# Side-chain swaps in an antibody against tryptophanase

The target is tryptophanase from Mycolicibacterium fortuitum.

Target sequence, possibly a single domain: MNRSLELSLAWDLVESATRYLSPETRAWLCAHIGAGELDTAIRTVLPRLAAHKAELPEGVVVGLQDWLRGYEGSA

Starting antibody Fv, with heavy (HC) and light (LC) chains each numbered sequentially: VH: QVQLQQSAAELARPGASVKMSCKASGYIFTGSDAHWVKQRPGQGLEWIGYILPEIGDAEYNQNFKDKTTLTADKSSSTAYMQLNSLTSEDSAVYYCARGGLLGRFEYWGQGTLVTVSA VL: DIVLTQSPASLAVSLGQRATISCRASESVKWVGFSLMNWFQQTPGQPPKLLIYGASKLESGVPARFSGSGSGTDFSLNIHPMEEDDTAMYFCQQGLIPPPTFGGGTKLEIK

Co-folded model of the target and the binder:
């Protein structure tokens, strides 16, 4: 997944998770995304979405599935 | 090389508290959750909780939220777990683990044995 | 909490044969097309060792004789051929819904 698509995915995931995040955690995620630390941000937000079996917009699901394939290959 | 080094075995009396440590190396400590897992002798594994070291946010298994306190020290790359009001049911090996993607616990500490006896 | 029920509790398998361990989840561990079931091996005095993640993905450095299958609620770990070093406890673990939970374990030994 290229950097631009990964950035969009990270923001979309944080938006989808907003109701499950403390203000402190959301601020932390936003700061990491702004600093380009996208892998860290995605890894942190995903468990919260998964825990609630959050329904994600189809475009976000496709992007997440693509990111997860790349993560598996990168280890 | 990722390594989680846990503190030495603890011997304690009922009603006491113990605090154990898990020192991380070989990765960016603040970039991963630190998880804790309990294993009683000859039994299965129970997840206790995790801490996000950068923020100090902790999430607990409901069964442990009145028993445990999770903390972290960013400067020493060390996670801590305190067990309170010890009983014989708290006698177990306690593991720390580096949080992986979606519950993938690839890296574990060697465990800290806690023995609670009268 | 998602309860994971492993069967059998104990299994003896001859060298070179197939060992199959089952794990059933009390509710689906599938999210966005991934089944978040992991398998661990544990020898006495050692921490758990991850074998399989995401139901079927082989962890780096784990021998190919280990394989995982299943989706949703029903999962299996297969070991073929059985070797002496495979004598251990085996646990399934779901990583989807907090708290992460583990199966009760299966003791596998050489017959």
């Amino acid at each position: 997944m290229n950097r631009s698509l990964e950035l969009s995915l990270a923001w979309d995931l944080v938006e989808s998770a907003t109701r499950y995040l403390s203000p402190e955690t959301r601020a932390w995620l936003c700061a990491h995304i702004g600093a380009g630390e996208l892998d860290t941000a995605i890894r942190t937000v995903l468990p919260r979405l998964a825990a609630h079996k959050a329904e994600l917009p189809e475009g976000v699901v496709v992007g997440l599935q693509d990111w997860l394939r790349g993560y598996e290959g990168s280890a | 090389q990722v390594q989680l080094q846990q503190s030495a075995a603890e011997l304690a009396r009922p009603g006491a508290s113990v605090k154990m440590s898990c020192k991380a190396s070989g990765y960016i400590f603040t970039g991963s959750d630190a998880h804790w897992v309990k294993q009683r002798p000859g039994q299965g594994l129970e997840w206790i909780g995790y801490i996000l070291p950068e923020i100090g946010d902790a999430e607990y298994n409901q069964n442990f939220k009145d028993k445990t306190t999770l903390t972290a020290d960013k400067s020493s790359s060390t996670a801590y777990m305190q067990l309170n009001s010890l009983t014989s049911e708290d006698s177990a090996v306690y593991y720390c683990a580096r949080g992986g993607l979606l519950g993938r616990f690839e890296y574990w500490g060697q465990g800290t044995l806690v023995t609670v006896s009268a | 909490d998602i309860v994971l029920t492993q069967s059998p509790a104990s299994l003896a398998v001859s060298l070179g044969q197939r060992a199959t361990i089952s794990c059933r989840a009390s509710e689906s561990v599938k999210w966005v097309g991934f089944s978040l079931m992991n398998w661990f091996q544990q020898t006495p005095g050692q921490p758990p060792k991850l074998l399989i993640y995401g139901a079927s993905k082989l962890e780096s450095g784990v021998p190919a004789r280990f394989s995982g299958s299943g989706s949703g609620t029903d999962f299996s770990l297969n070991i073929h051929p059985m070797e002496e070093d495979d004598t251990a406890m085996y646990f399934c673990q779901q990583g989807l819904i907090p708290p992460p939970t583990f199966g009760g374990g299966t003791k596998l030994e050489i017959k």

Every structure and outcome here is a computed prediction, with no experimental confirmation.

## LC I97E

LC Ile97 rests against the target's Lys53 (residues without HC or LC are always the target's). Does glutamate here hurt or help binding relative to the parent, meaning the best design so far?

Neither, by prediction, so the starting design remains the parent. The glutamate forms a salt bridge with Lys53, but LC Ser28 loses a backbone hydrogen bond to that lysine, which may offset the benefit.

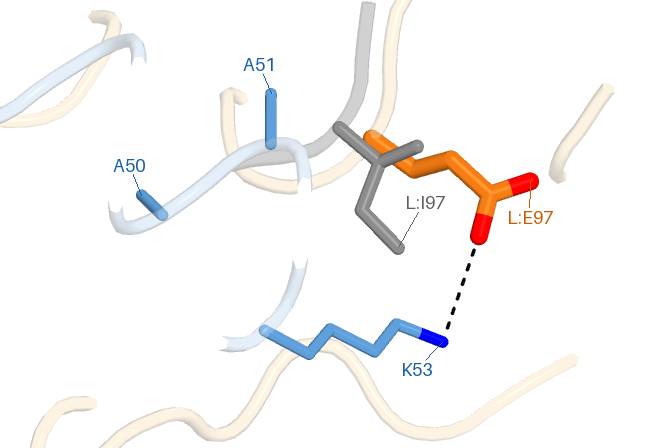
LC I97E, with the old side chain gray, the new one orange, and target Ala50, Ala51 and Lys53 blue. Only one of the repeated predictions is pictured each time, with dashes for its possible hydrogen bonds; the description keeps to bonds found in a majority of the models.

## LC F34V

LC Phe34 lies against Gln65 and Leu68. Would valine be a gain or a loss?

Neither is predicted, and the parent stays. Valine only grazes Leu68, though new contacts from HC Tyr50 to Arg48 and from the LC Leu96 backbone to Ala51 may compensate.

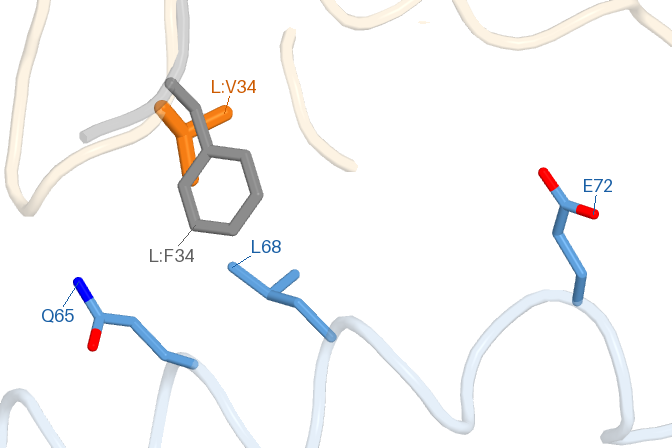
LC F34V beside target Gln65, Leu68 and Glu72.

## HC F29S and HC I55T

HC Phe29 has no stable target contact, while HC Ile55 touches Glu24, Thr25 and Trp28. Is it true that these swaps would impair recognition?

No, predicted recognition improves greatly, and this variant becomes the parent. HC Thr55 stays against Trp28 and hydrogen-bonds to Thr25, HC Ser29 brushes Arg43, and neighboring HC Thr30 settles onto Trp28 and Thr40. Threonine plausibly suits this partly polar patch better than isoleucine, but either swap could be responsible.

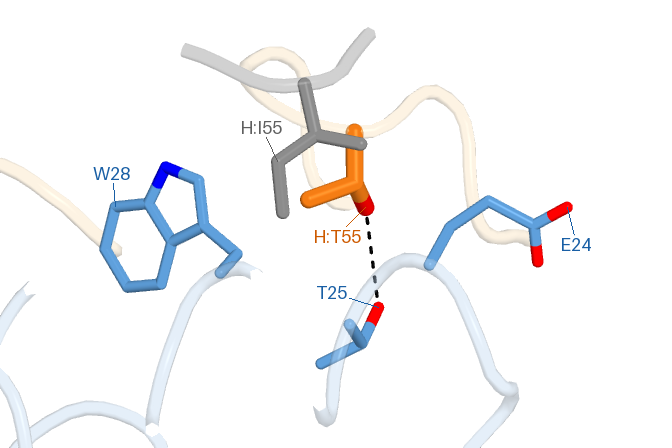
HC I55T beside target Glu24, Thr25 and Trp28.

## HC L101I

HC Leu101 contacts Arg43, Leu46 and Tyr71. Does isoleucine hurt or help?

Predicted binding hardly moves, and the swap is dropped. Isoleucine keeps Arg43 and Tyr71 but misses Leu46, suggesting some latitude in hydrophobic shape here.

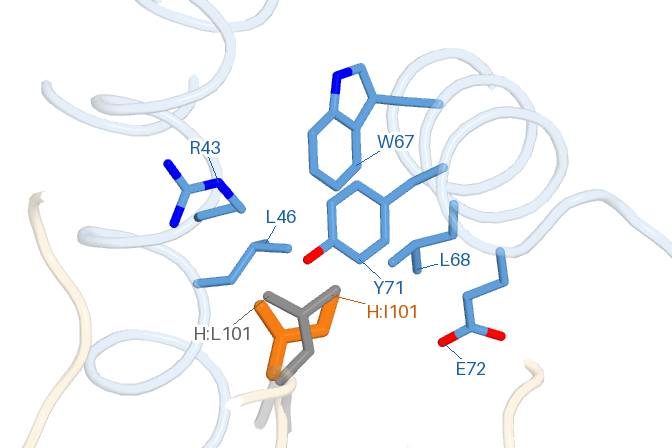
HC L101I among target Arg43, Leu46, Trp67 and Tyr71.

## LC G33F

LC Gly33 only skims Gln65. Would phenylalanine be a gain or a loss?

It is a predicted gain, and this variant becomes the parent. The ring lies across Val61, Leu64, Gln65 and Leu68. Covering this largely hydrophobic helix face probably outweighs the contacts lost, including a backbone hydrogen bond from LC Val32 to Gln65.

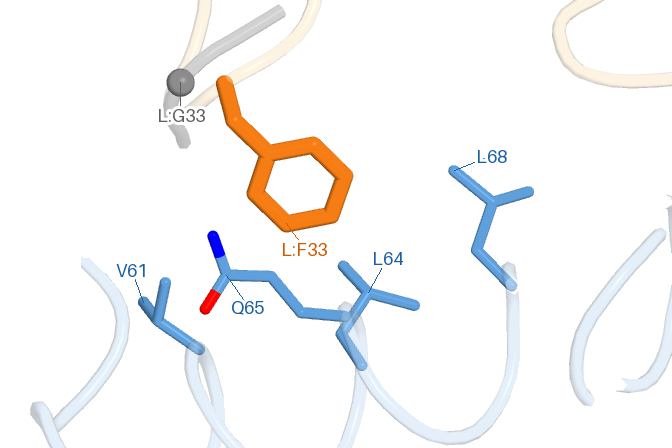
LC G33F with target Val61, Leu64, Gln65 and Leu68.

## HC G31A, HC D33F and LC M37L

HC Gly31 makes a backbone hydrogen bond to Thr44, HC Asp33 forms a salt bridge with Arg48, and LC Met37 has no lasting contact. Would these swaps impair recognition?

Yes, predicted recognition falls sharply, and the parent stays. HC Ala31 touches Arg43 and Thr44, HC Phe33 meets Thr44 and Pro47, and LC Leu37 remains uninvolved. Losing the aspartate's salt bridge may matter, although HC Asp57 and HC Glu59 now pair with Arg48. HC Thr30 also loses its hold on Thr40 and Arg43.

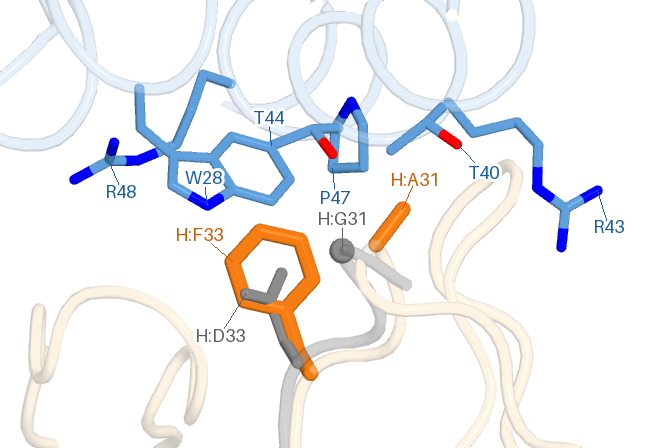
HC G31A and HC D33F near target Arg43, Thr44, Pro47 and Arg48.

## HC D33Y, HC L101V and LC I97T

In the parent, HC Asp33 pairs with Arg48, HC Leu101 touches Arg43 and Trp67, and LC Ile97 leans on Lys53. Do these swaps hurt or help?

They hurt predicted binding and are discarded. HC Tyr33 contacts Thr44, Pro47 and Arg48 and hydrogen-bonds to the Thr44 backbone. HC Val101 touches Arg43 and Tyr71, and LC Thr97 hydrogen-bonds to Lys53. The added packing may not repay the loss of the aspartate's charge, though the other swaps could contribute.

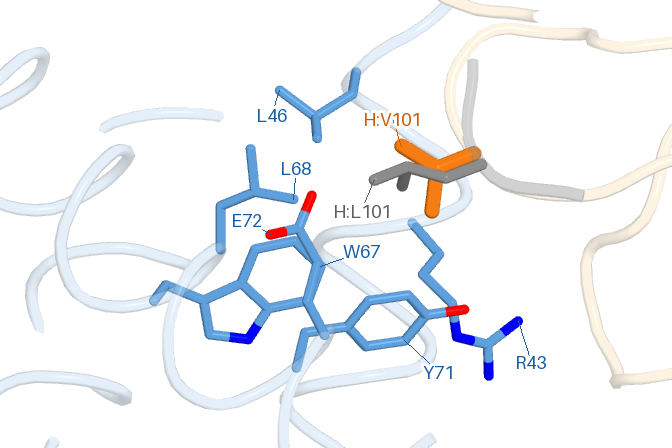
HC L101V among target Arg43, Trp67 and Tyr71.

## HC T30P and HC G99A

HC Thr30 touches Trp28 and Thr40 and makes a backbone hydrogen bond to Arg43, while HC Gly99 has no consistent contact. Would this pair be a gain or a loss?

Neither is predicted, so the parent stands. Proline keeps only Trp28, alanine adds no contact, and HC Gly31 loses its bond to Thr44. A backbone hydrogen bond gained from LC Ser28 to Lys53 may partly balance this.

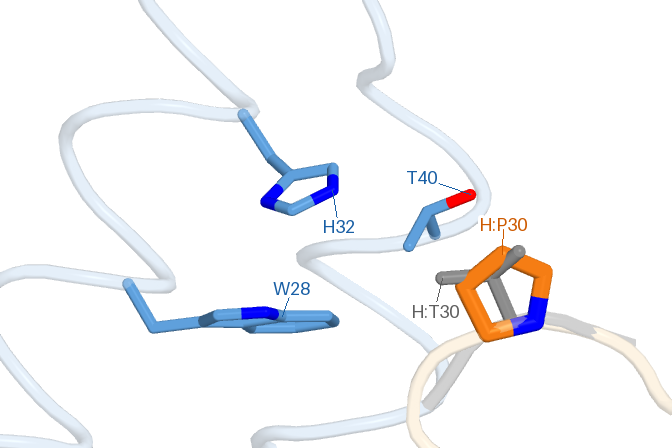
HC T30P near target Trp28, His32 and Thr40.

## HC S29T

HC Ser29 just brushes Arg43. Is it true that threonine would impair recognition?

No, predicted recognition holds steady, and serine stays. Threonine touches Arg43 just as lightly, so its extra methyl group seems to matter little.

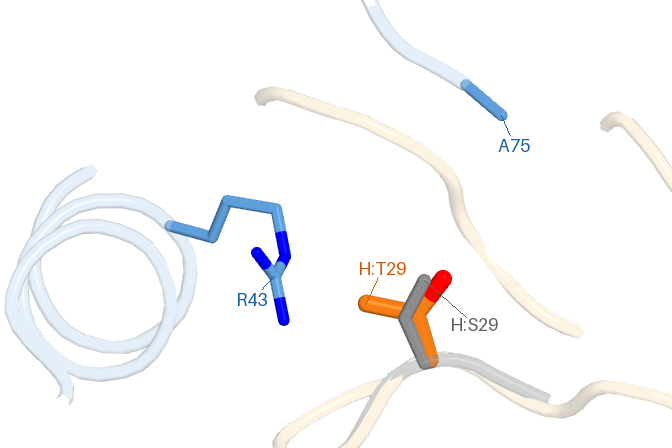
HC S29T with target Arg43 and Ala75.

## LC W31H and LC F34L

LC Trp31 nestles among Leu46, Leu49, Ala50, Lys53 and Leu56 and hydrogen-bonds to the Ala54 backbone. LC Phe34 rests on Leu68. Do these swaps hurt or help?

They hurt predicted binding badly and are dropped. Histidine only grazes Lys53 and Ala54, and leucine scarcely reaches Leu68. Since LC F34V is tolerated in the starting design, the likelier cause is a smaller, more polar ring failing to fill the tryptophan's hydrophobic site.

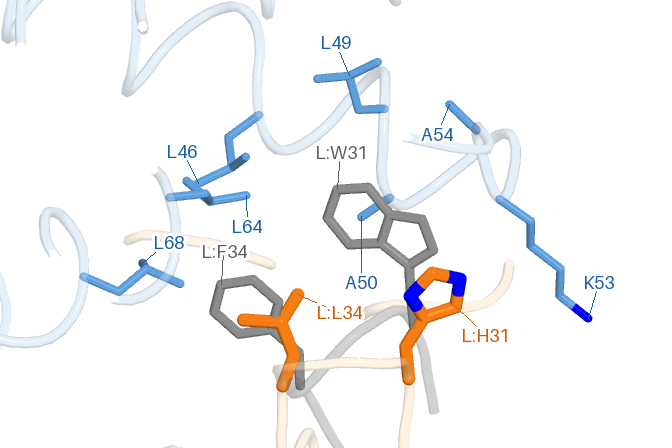
LC W31H and LC F34L with target Leu46, Leu49, Lys53, Ala54 and Leu68.

## LC W31T, LC F33L and LC F34R

LC Trp31 occupies the site around Leu49, LC Phe33 covers the face from Val61 to Leu68, and LC Phe34 touches Leu68. Would replacing all three rings be a gain or a loss?

It is a large predicted loss, and the parent stays. The antibody adopts a different pose: LC Thr31 meets Ser8 and Asp12, LC Leu33 meets Asp12, Pro57 and Val60, and LC Arg34 forms a salt bridge with Glu15. The move suggests that the aromatic cluster anchors the original pose.

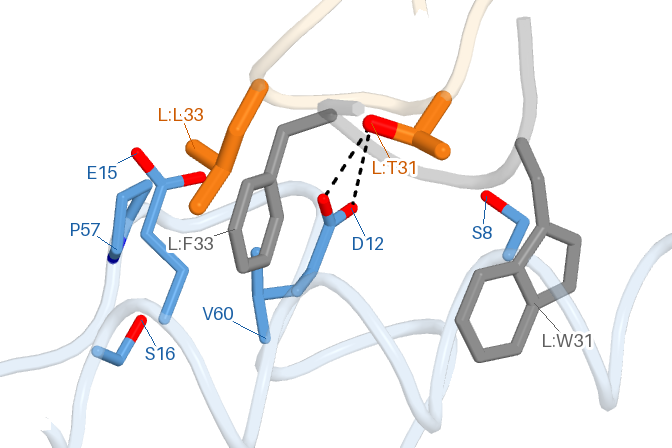
LC W31T and LC F33L near target Ser8, Asp12, Pro57 and Val60, with the old binder laid onto the new pose.

## HC Y50F and LC F33L

HC Tyr50 leans on Arg48, and LC Phe33 spans Val61, Leu64, Gln65 and Leu68. Would these swaps impair recognition?

Yes, the predicted impairment is severe, and neither is kept. HC Phe50 hardly reaches Arg48, and LC Leu33 only skims Gln65. Leucine is hydrophobic but apparently lacks the ring's reach, although the missing tyrosine hydroxyl could also count.

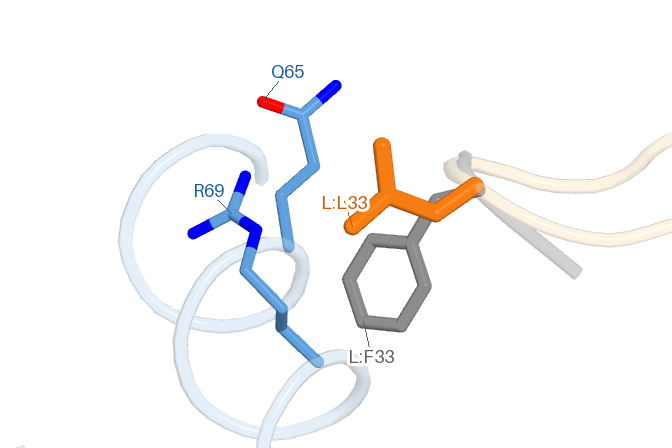
LC F33L near target Gln65 and Arg69, with the old binder laid onto the new pose.

## HC S29T, HC Y50W and HC E54D

HC Ser29 brushes Arg43, HC Tyr50 contacts Arg48, and HC Glu54 lies against Trp28. Do these swaps hurt or help?

Neither, by prediction, and the parent is retained. HC Trp50 rests on Pro47 instead of Arg48, while HC Thr29 and HC Asp54 keep the old contacts. Each swap preserves its side chain's general character, which may explain the tolerance.

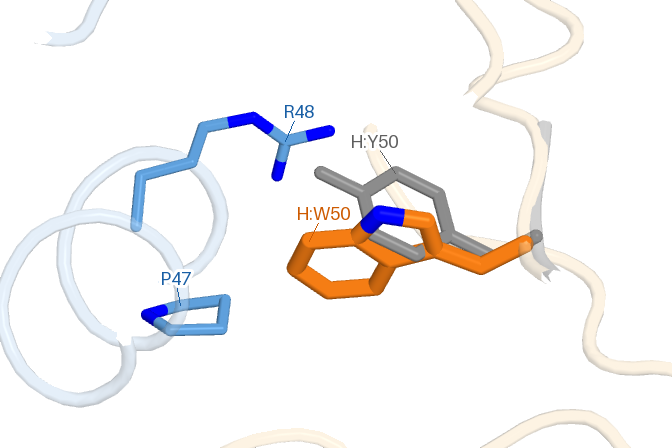
HC Y50W beside target Pro47 and Arg48.

## HC R104H, LC W31R and LC F33Y

HC Arg104 forms a salt bridge with Glu72, while LC Trp31 and LC Phe33 cover the patches around Leu49 and Leu64. Would these swaps be a gain or a loss?

A heavy loss is predicted, so the parent stays. Histidine makes no stable contact, arginine keeps only Ala50 and Lys53, and tyrosine keeps only Leu64. A charged side chain probably suits the leucine-lined site poorly, but all three positions lose contacts.

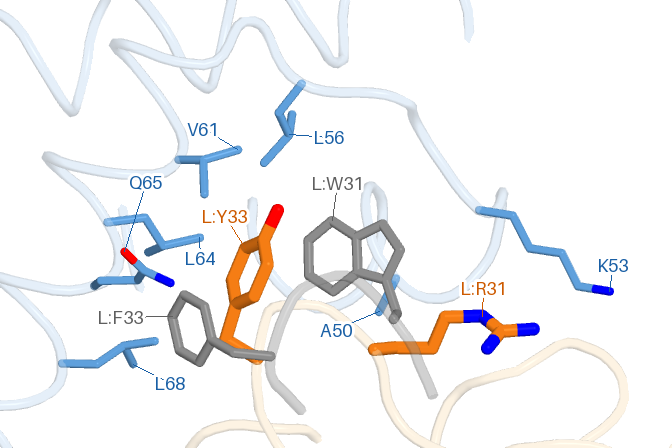
LC W31R and LC F33Y with target Ala50, Lys53, Leu56 and Leu64.

## HC S29K, HC D33R and HC Y50S

HC Ser29 grazes Arg43, while HC Asp33 and HC Tyr50 engage Arg48 through charge and packing, respectively. Is it true that these swaps would impair recognition?

Yes, predicted recognition weakens, and the variant is dropped. HC Lys29 hydrogen-bonds to Tyr71 but lies against Arg43, HC Arg33 sits near Arg48, and HC Ser50 loses contact. Repulsion between positive charges is a plausible cause, alongside the lost ring.

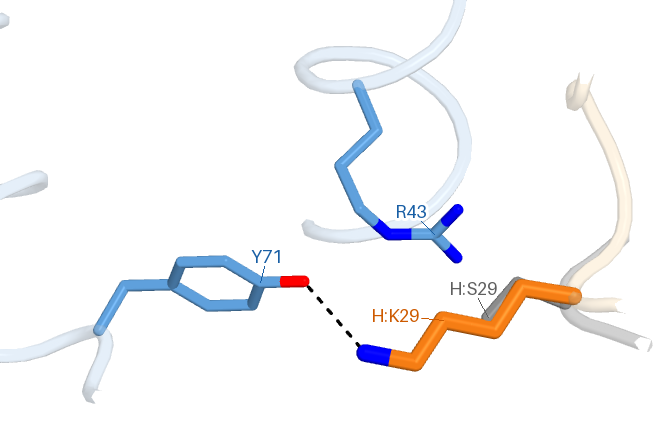
HC S29K with target Arg43 and Tyr71.

## HC D33Y, LC K30T and LC I97K

HC Asp33 pairs with Arg48, LC Lys30 has no regular partner, and LC Ile97 touches Lys53. Do these swaps hurt or help?

They hurt predicted binding greatly, and none is kept. HC Tyr33 again trades the salt bridge for contacts with Thr44, Pro47 and Arg48. LC Thr30 stays uninvolved, and LC Lys97 only brushes Ala51. Removing an acid near Arg48 and adding a positive charge near Lys53 may both work against this basic surface.

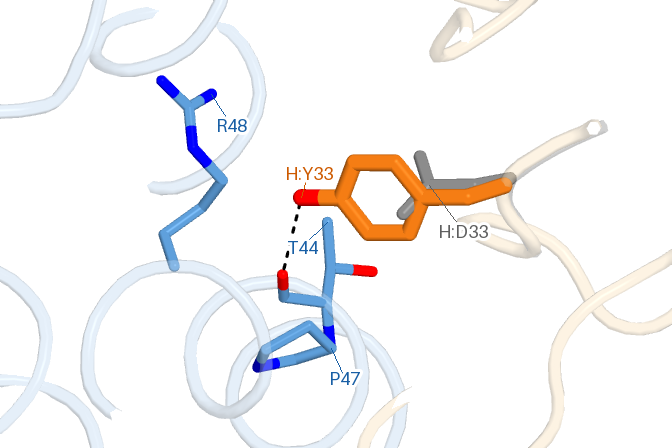
HC D33Y beside target Thr44, Pro47 and Arg48.

## HC G103N, LC K30N and LC I97E

HC Gly103 and LC Lys30 lack stable target contacts, and LC Ile97 rests on Lys53. Would these swaps be a gain or a loss?

They bring a predicted gain, and all are kept. LC Glu97 both lies against Lys53 and forms a salt bridge with it, HC Asn103 grazes Pro47, and LC Asn30 remains uninvolved. A less positive binder may suit this surface. Yet LC I97E alone is neutral in the starting design, so the contacts do not settle which swap matters.

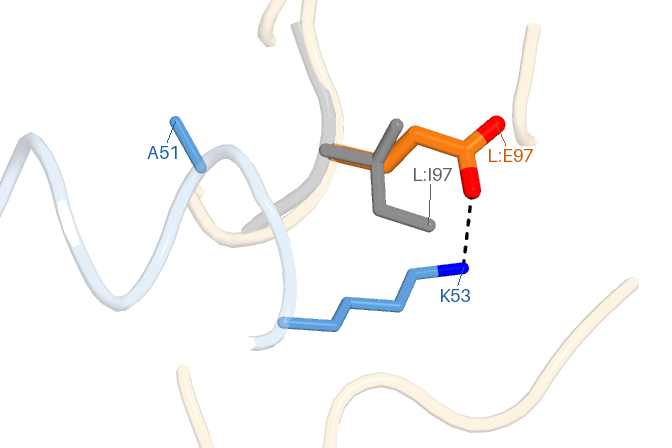
LC I97E beside target Ala51 and Lys53.

## What this target wants from a binder

The best design carries HC F29S, I55T and G103N with LC K30N, G33F and I97E. Its interface is confidently modelled, and it is predicted to bind far better than the starting design.

Its sequence: VH: QVQLQQSAAELARPGASVKMSCKASGYISTGSDAHWVKQRPGQGLEWIGYILPETGDAEYNQNFKDKTTLTADKSSSTAYMQLNSLTSEDSAVYYCARGGLLNRFEYWGQGTLVTVSA VL: DIVLTQSPASLAVSLGQRATISCRASESVNWVFFSLMNWFQQTPGQPPKLLIYGASKLESGVPARFSGSGSGTDFSLNIHPMEEDDTAMYFCQQGLEPPPTFGGGTKLEIK

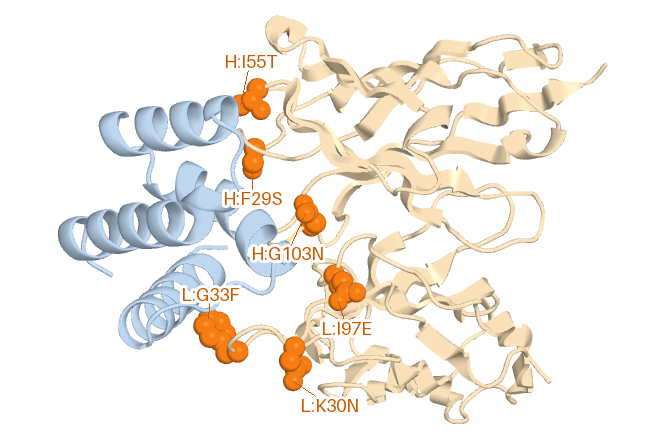
The final complex, with the target pale blue, the binder pale orange, and side chains that differ from the start as orange spheres.

The predictions favor large aromatic side chains on the target's hydrophobic surface: LC Trp31 among Leu46, Leu49 and Leu56, and LC Phe33 across Val61, Leu64 and Leu68. The phenylalanine's benefit appears in a single swap, whereas the case for tryptophan rests on combined swaps.

Around the polar patches, they favor HC Asp33 opposite Arg48, a small hydrogen-bonding HC Thr55 by Thr25 together with HC Ser29, and, more tentatively, LC Glu97 opposite Lys53. They tolerate valine at LC 34, isoleucine at HC 101, threonine at HC 29 and tryptophan at HC 50.

They disfavor smaller or more polar replacements for LC Trp31 and LC Phe33, trading HC Asp33 for a bulky ring, and placing positive charge near the target's Arg43, Arg48 or Lys53, though each of these warnings comes from variants with several swaps.